Client: The site on EspH, the mycobacterial ESX-1 secretion-associated protein, sets greasy helices beside loops rich in aspartate and phenylalanine. How does a nanobody cover the hydrophobic surface while accommodating the polar groups around it?

The target is: MDNVADLDAVHDYHGHEAVDDDFVFDASDAVDATDEEQTPVIQAINPPGTVAVTAYLGGSVAHVDLDPKVTTLTESQLAEEIRVVAGVAAKRASAVVHVGVVNMFVEQGMDLRDARDFVETNMPFATPDQADEADLALIARHSEPED

My starting nanobody is: QVQLVESGGGLVQAGGSLRLSCAASGNISNIILMGWYRQTPGSQRELVATIASGSSGFAGNTNYVDSVKGRFTISGDNAKNTVYLQMSSLKPEDTAVYYCNLKKLNINVVVVYDYWGQGTQVTVSS

Predicted structure:
């Protein structure tokens, strides 16, 4: 069993629809021999629930979901909101990788503190604390008591 | 696909020194650990030394099995994607086939893949 923190990993739904698969087994998907169902993703959602960004663990965007209420935003405002939410998703994904790599070093005999220090110092992955900070900043962005 | 090419093994007298090299080539993105293992006939493969790799290449964070501490040194050359094992004060019990290992992270699934070299024989005579 993997002990990777499963904060809010969001599975891509997949449509298991095979229309032209009349008996021709599965040779029809020879182009993509990968098992896409095992590609984990991380989703971030802004507090109003109007923008959700799903990212792969490497940080690239898998898809963006918008609620119709986003039409109350200007184009500029919407673009910025998507950028911010995507940044949070990427940072959370990076933190998952961070924990996984730390665990790998520990399995290879490195002391846990040393493994954390090494990964934090020498690798480009966000720490879990940095991901938490990004989450809090997103919440604060929508909790401003201004007028 | 990663390829590992080991060199530097051979026959040496007790108290002598050898330097093993392992050059990595192919799809070498996301290397996180390289190291050396050794095996004698009838035994399990034993870790000897590892060196961790970061964004800027090998960063000098190393780990050794107790029996070689102070005698063996692992190091890396980032430009050549090559790892070395400097072995000093060699003893007959260091006689083994030495294997290079490379661990590569598939970041999209947080899975570590192992790659192994063919092995190089080190023989330490009395």
């Amino acid at each position: 069993m993997d002990n990777v923190a499963d904060l809010d990993a969001v599975h891509d739904y997949h449509g298991h629809e095979a229309v032209d698969d009349d008996f021709v087994f599965d040779a029809s998907d020879a182009v993509d021999a990968t098992d896409e169902e095992q590609t984990p993703v991380i989703q971030a959602i802004n507090p109003p629930g109007t923008v959700a960004v799903t990212a792969y663990l490497g940080g690239s965007v898998a898809h963006v979901d918008l609620d119709p209420k986003v039409t109350t935003l200007t184009e500029s405002q919407l673009a910025e909101e998507i950028r911010v939410v995507a940044g949070v998703a990427a940072k959370r994904a990076s933190a998952v990788v961070h924990v996984g790599v730390v665990n790998m070093f520990v399995e290879q005999g490195m002391d846990l503190r040393d493994a954390r220090d090494f990964v934090e110092t020498n690798m480009p992955f966000a720490t879990p604390d940095q991901a938490d900070e990004a989450d809090l900043a997103l919440i604060a962005r929508h909790s401003e008591p201004e007028d | 696909q990663v390829q590992l090419v080991e060199s530097g093994g051979g026959l040496v007298q007790a108290g002598g020194s050898l330097r093993l090299s392992c050059a990595a080539s192919g799809n070498i993105s996301n290397i996180i650990l390289m190291g050396w293992y050794r095996q004698t006939p009838g035994s399990q493969r034993e870790l000897v030394a590892t060196i961790a790799s970061g964004s800027s290449g090998f960063a000098g964070n190393t780990n050794y099995v107790d029996s070689v501490k102070g005698r063996f040194t692992i190091s890396g050359d980032n430009a050549k994607n090559t790892v070395y094992l400097q072995m000093s004060s060699l003893k007959p019990e260091d006689t083994a086939v030495y294997y290079c290992n490379l661990k590569k992270l598939n970041i999209n699934v947080v899975v570590v893949y192992d790659y192994w070299g063919q092995g190089t024989q080190v023989t330490v005579s009395s």

Consultant: It starts with Ile32, Leu33, Ala52, Leu105 and Ile107 against a target patch that includes Val97, Val101, Met104, Phe105 and Phe118. Numbering is sequential along each chain, not by an antibody scheme. All structures and outcomes here are computed predictions about the interface, not measurements. Each candidate mutates the baseline, the best nanobody so far.

Client: Briefly, what does Ser55→Pro in CDR2 do to binding?

Consultant: It is predicted to impair it. Ser55 makes a backbone-to-backbone hydrogen bond with target Asn122, and proline lacks an amide hydrogen to donate. The candidate has no reliable pose, however, so the cause is uncertain.

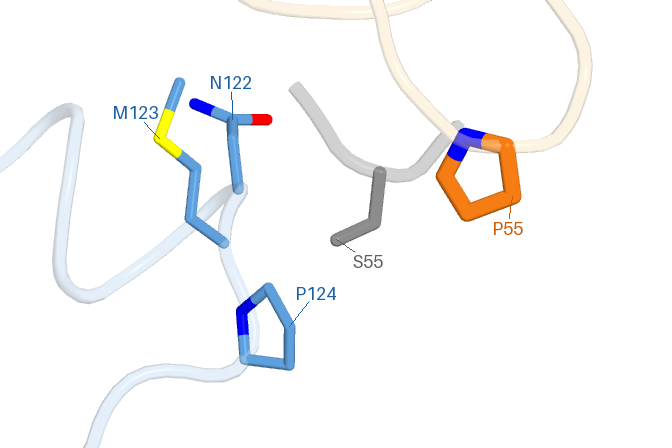
Ser55→Pro near target Asn122, Met123 and Pro124, with the old side chain gray, the new one orange and target residues blue. In every panel, a dashed line is a polar contact in that particular model; the text follows the consensus of the predictions, so the two can differ.

Client: Would ordering Asn108→Tyr in CDR3 give me a better binder?

Consultant: No, a worse one is predicted. Asn108 grazes target Pro40, Tyr56, Leu57 and Gly58. A ring may fit poorly there, but this candidate cannot be placed with confidence either.

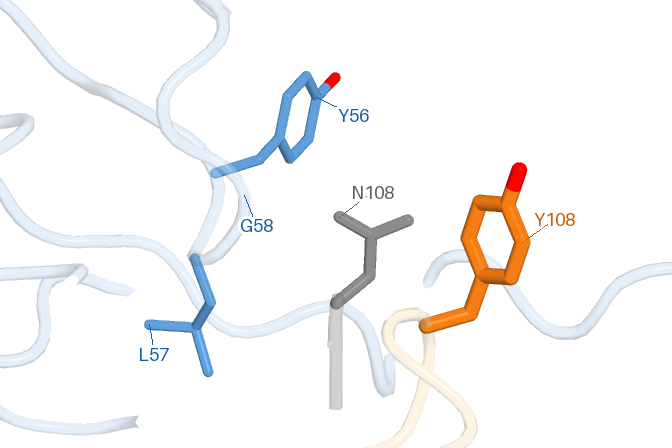
Asn108→Tyr, laid onto the earlier pose, beside target Tyr56, Leu57 and Gly58.

Client: What's the verdict on Gly54→Ser and Ser56→Arg in CDR2, with Val109→Arg in CDR3?

Consultant: Favorable: much stronger predicted binding, and all three enter the baseline. Val109 rests on target Pro40, whereas the long, positive Arg109 forms a salt bridge with target Asp35 and hydrogen-bonds to its backbone. Ser54 packs against target Asn122, which glycine only brushes, and Arg56 skims target Phe23 where serine has no lasting contact.

The pose shifts, bringing binder Asn30 and Ile32 onto target Phe25, with Asn30 also bonding to the backbone of target Asp26. Charge pairing plausibly helps, but no single mutation can take the credit.

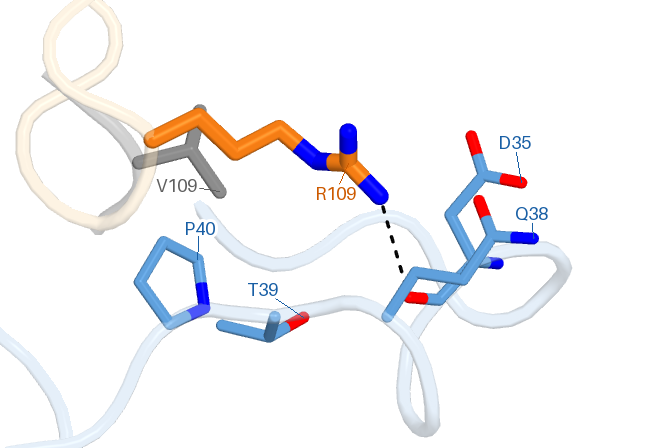
Val109→Arg near target Asp35, Thr39 and Pro40, with the old binder laid onto the new pose.

Client: Good or bad for binding: Ser53→Val in CDR2?

Consultant: Good, by prediction, and it joins the baseline. Serine only brushes a hydrophobic cluster of target Phe23, Phe105, Phe118 and Met123, while valine settles against Phe23. A nonpolar side chain probably suits these neighbors better, even though binder Asn30 loses its packing with target Phe25, and binder Ile32 with target Met104.

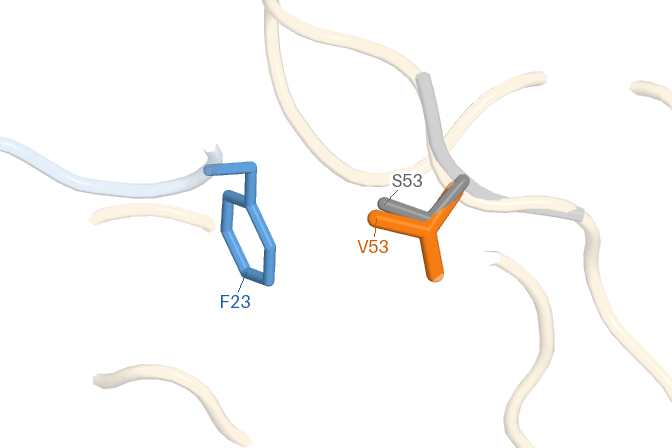
Ser53→Val beside target Phe23, with the old binder laid onto the new pose.

Client: Briefly, Ser55→Pro on this baseline?

Consultant: No real predicted effect, so serine stays. Proline gives up the hydrogen bonds to target Asn122 but keeps the contact this position now has with target Phe25, and binder Ile28 gains target Phe23. That packing may explain why the same mutation is tolerated here but costly in the starting design.

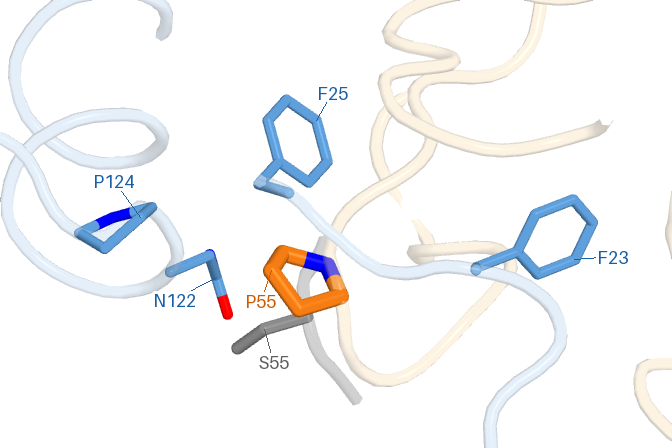
Ser55→Pro among target Phe23, Phe25, Asn122 and Pro124.

Client: Would ordering Ser55→Pro, Asn108→Asp and Arg109→Val together give me a better binder?

Consultant: No, a far worse one is expected. In the baseline, Ser55 hydrogen-bonds to target Asn122, Asn108 to the backbone of target Gly58, and Arg109 now to target Thr39. The replacements make only glancing contacts in a shifted pose, although binder Tyr37 gains a bond to target Gln108. Since proline alone is tolerated, suspicion falls on the CDR3 mutations or the combination.

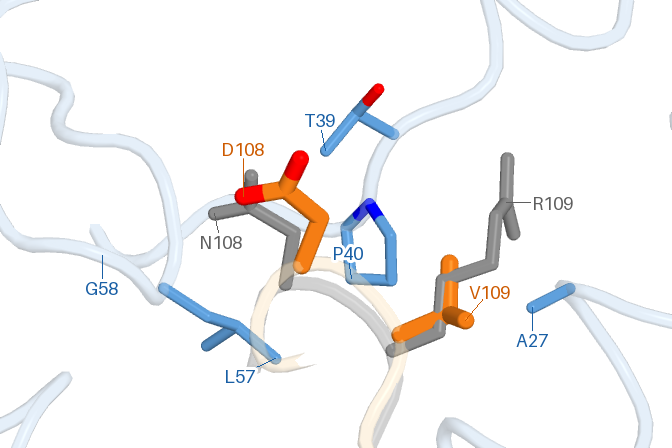
Asn108→Asp and Arg109→Val near target Thr39, Pro40 and Gly58, with the old binder laid onto the new pose.

Client: What's the verdict on Asn108→Leu?

Consultant: Unfavorable: much weaker predicted binding. Leucine is similar in size, but its side chain cannot hydrogen-bond. It trades the bond to target Gly58 for packing against target Ala30 and Val31. Binder Ile28 and Ser29 also gain contacts, with target Phe23 and Asp29 respectively, so extra contact seems a poor substitute for that bond.

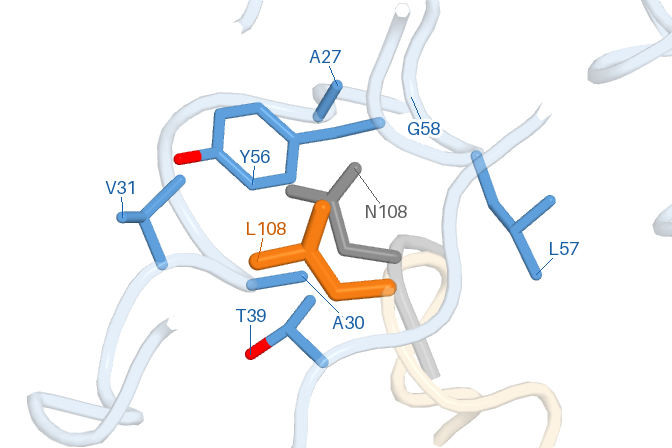
Asn108→Leu near target Ala30, Val31 and Gly58.

Client: Good or bad: Val111→Leu in CDR3?

Consultant: Neither, as modelled, so valine stays. It hardly reaches target Met104, and leucine finds no steady partner, suggesting a peripheral position. Elsewhere, binder Asn30 regains target Phe25 while binder Asn63 loses target Gly109.

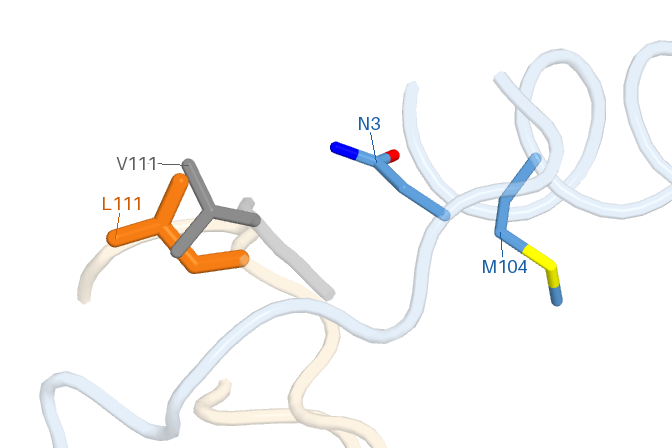
Val111→Leu with target Asn3 and Met104.

Client: Briefly, Asn108→Tyr on the present baseline?

Consultant: It greatly impairs predicted binding. The ring lies against target Val31, Thr39 and Tyr56, but the bond to target Gly58 is gone. The pose shifts, and among other exchanges binder Leu105 loses target Met104 while binder Ile32 gains it. As with leucine, added packing apparently cannot replace the small amide.

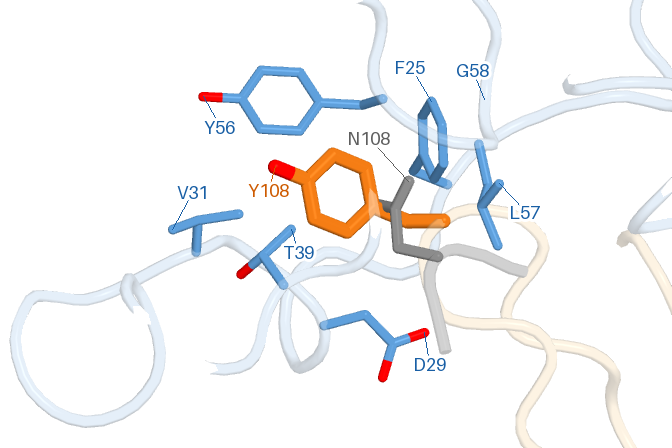
Asn108→Tyr among target Val31, Thr39, Tyr56 and Gly58.

Client: Would ordering Ile107→Leu in CDR3 give me a better binder?

Consultant: No, the prediction is far worse. Ile107 nestles among target Phe25, Asp26, Val97 and Phe125. Leucine is just as greasy but branches farther from the backbone, so shape may be decisive. Without a dependable pose, that remains an inference.

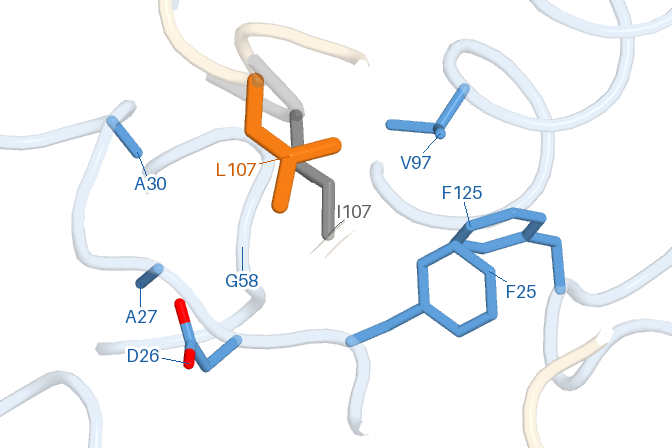
Ile107→Leu among target Phe25, Asp26, Val97 and Phe125.

Client: What's the verdict on Gly26→Ala in CDR1?

Consultant: Indifferent: no real change in computed binding, so glycine stays. Neither residue keeps contact with the target. Binder Asn108 gains a hydrogen bond to the backbone of target Asp29, with no evident benefit.

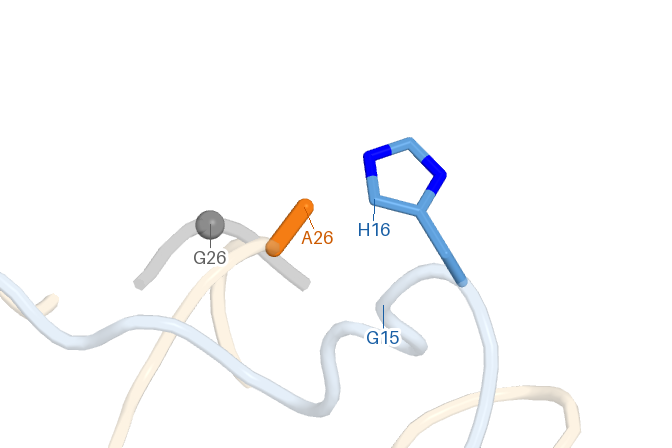
Gly26→Ala with target Gly15 and His16.

Client: Good or bad: Ile31→Arg in CDR1?

Consultant: Bad, by a large predicted margin. Ile31 only grazes target Phe25, and the candidate's placement is uncertain, so contacts don't explain the loss. A charge may be unwelcome so near the hydrophobic patch.

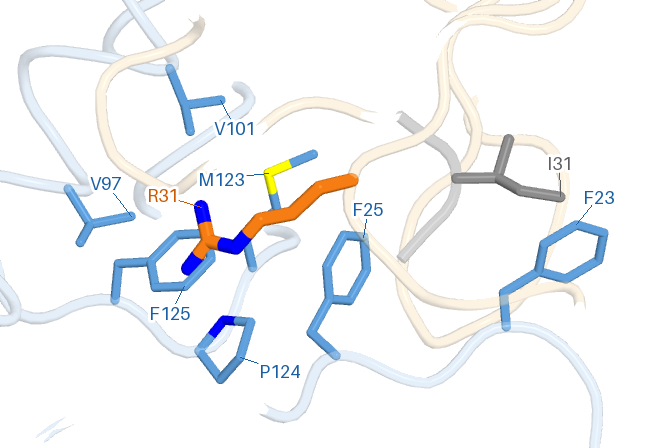
Ile31→Arg, laid onto the earlier pose, near target Phe23, Phe25, Met123 and Phe125.

Client: Briefly, Ile32→Ser, Ser55→Trp and Arg109→Ile, one in each CDR?

Consultant: They severely impair predicted binding, and no trustworthy pose emerges. Serine shrinks a side chain that covers target Phe25 and Met123, tryptophan adds bulk beside target Asn122, and isoleucine lacks a polar side chain for bonding to target Thr39. Any of these could contribute.

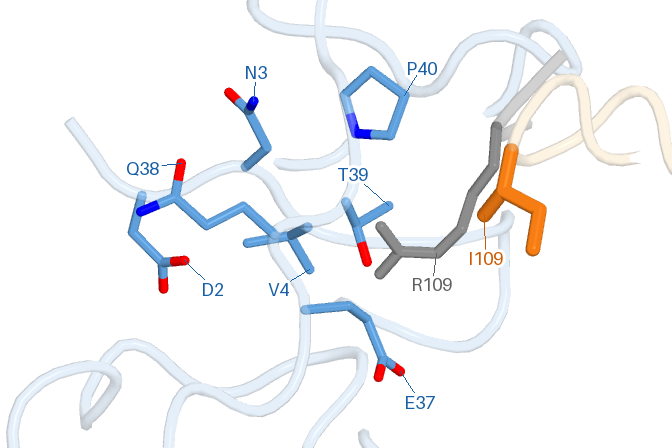
Arg109→Ile near target Glu37, Gln38, Thr39 and Pro40.

Client: Would ordering Val112→Leu in CDR3 give me a better binder?

Consultant: Yes, a better one is predicted, and it becomes the baseline. Both residues lean on target Met104, but with leucine the pose shifts and binder Ile32 gains target Phe105. The longer side chain may seat the nanobody more snugly on that helix.

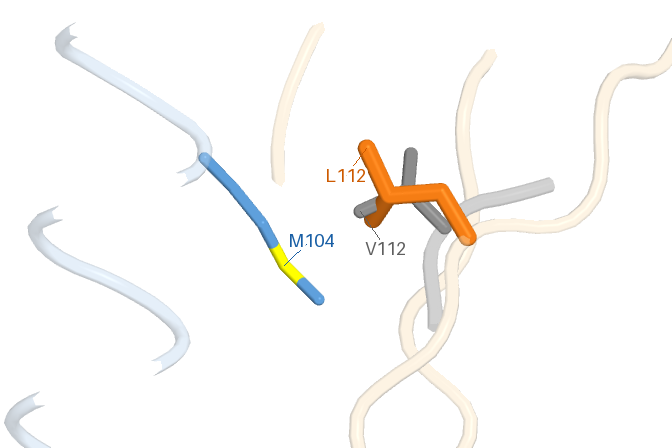
Val112→Leu beside target Met104.

Client: What's the verdict on Leu33→Tyr in CDR1, Val53→Ile in CDR2 and Asp114→Trp in CDR3?

Consultant: Unfavorable: far weaker expected binding. Leu33 sits against target Phe105 and Gln108, Val53 meets target Phe23, and Asp114 has no stable partner on the target. All three grow, so crowding is plausible, but the modelled complex is too uncertain to assign blame.

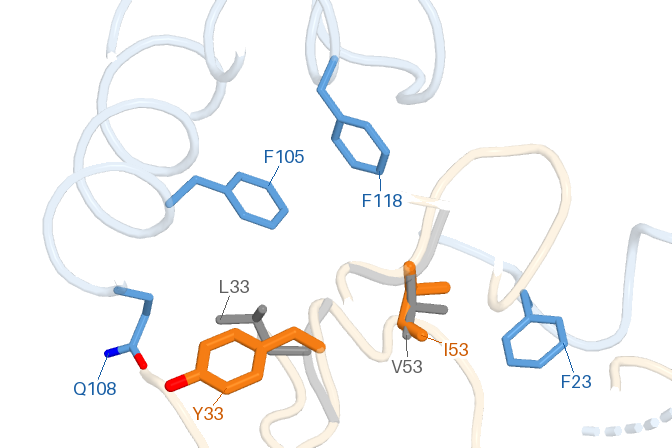
Leu33→Tyr and Val53→Ile, laid onto the earlier pose, near target Phe23, Phe105, Gln108 and Phe118.

Client: Good or bad: Ser29→Leu in CDR1, Ala52→Gly in CDR2 and Lys104→Gln in CDR3?

Consultant: Very bad, in the prediction. Ala52 fits against target Phe105 and Phe118, whereas glycine scarcely reaches Phe118. The pose shifts, and binder Asn63 loses its hold on target Gln108 and Gly109. Leu29 firms up a faint contact with target Val24, and neither residue at binder position 104 engages the target. The missing methyl group is a reasonable suspect, though it isn't isolated.

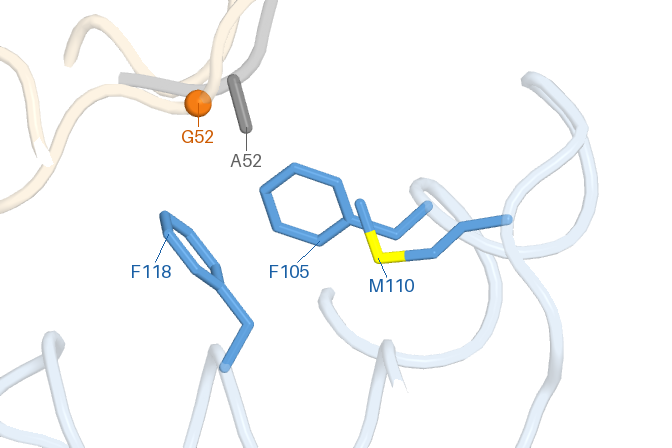
Ala52→Gly near target Phe105, Met110 and Phe118.

Client: Which design is best overall?

Consultant: The one carrying Ser53→Val, Gly54→Ser, Ser56→Arg, Val109→Arg and Val112→Leu. Its interface is confidently modelled, and its predicted binding is far better than at the start.

Its sequence is: QVQLVESGGGLVQAGGSLRLSCAASGNISNIILMGWYRQTPGSQRELVATIAVSSRGFAGNTNYVDSVKGRFTISGDNAKNTVYLQMSSLKPEDTAVYYCNLKKLNINRVVLYDYWGQGTQVTVSS

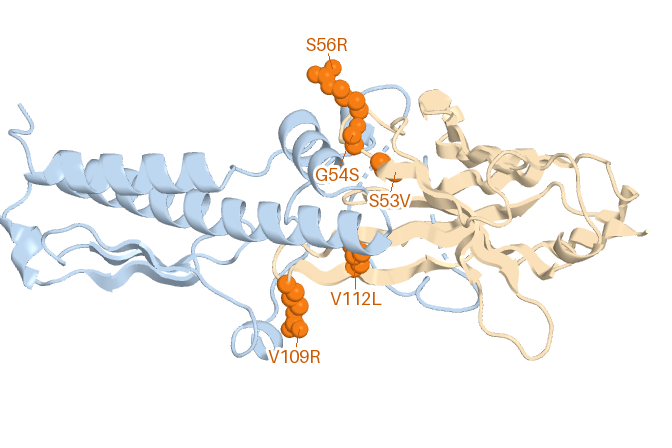
The final complex, with the target pale blue, the binder pale orange and side chains that differ from the start as orange spheres.

Client: So what does this target want from a binder?

Consultant: The predictions favor closely fitted aliphatic side chains at the center: binder Ile32, Leu33, Ala52 and Val53 against the target's phenylalanines, Ile107 against target Val97 and Phe125, and Leu105, Val110 and Leu112 around target Met104. At the polar edge, they favor binder Asn108 bonding to the backbone of target Gly58. Binder Arg109 by target Asp35 and Ser54 by target Asn122 also look useful, though their support comes from combined mutations.

They argue against tyrosine or leucine at binder position 108, leucine at 107 and arginine at 31. Less certainly, they discourage shrinking binder Ile32 or Ala52, enlarging Leu33 and Val53 together, or making position 109 hydrophobic.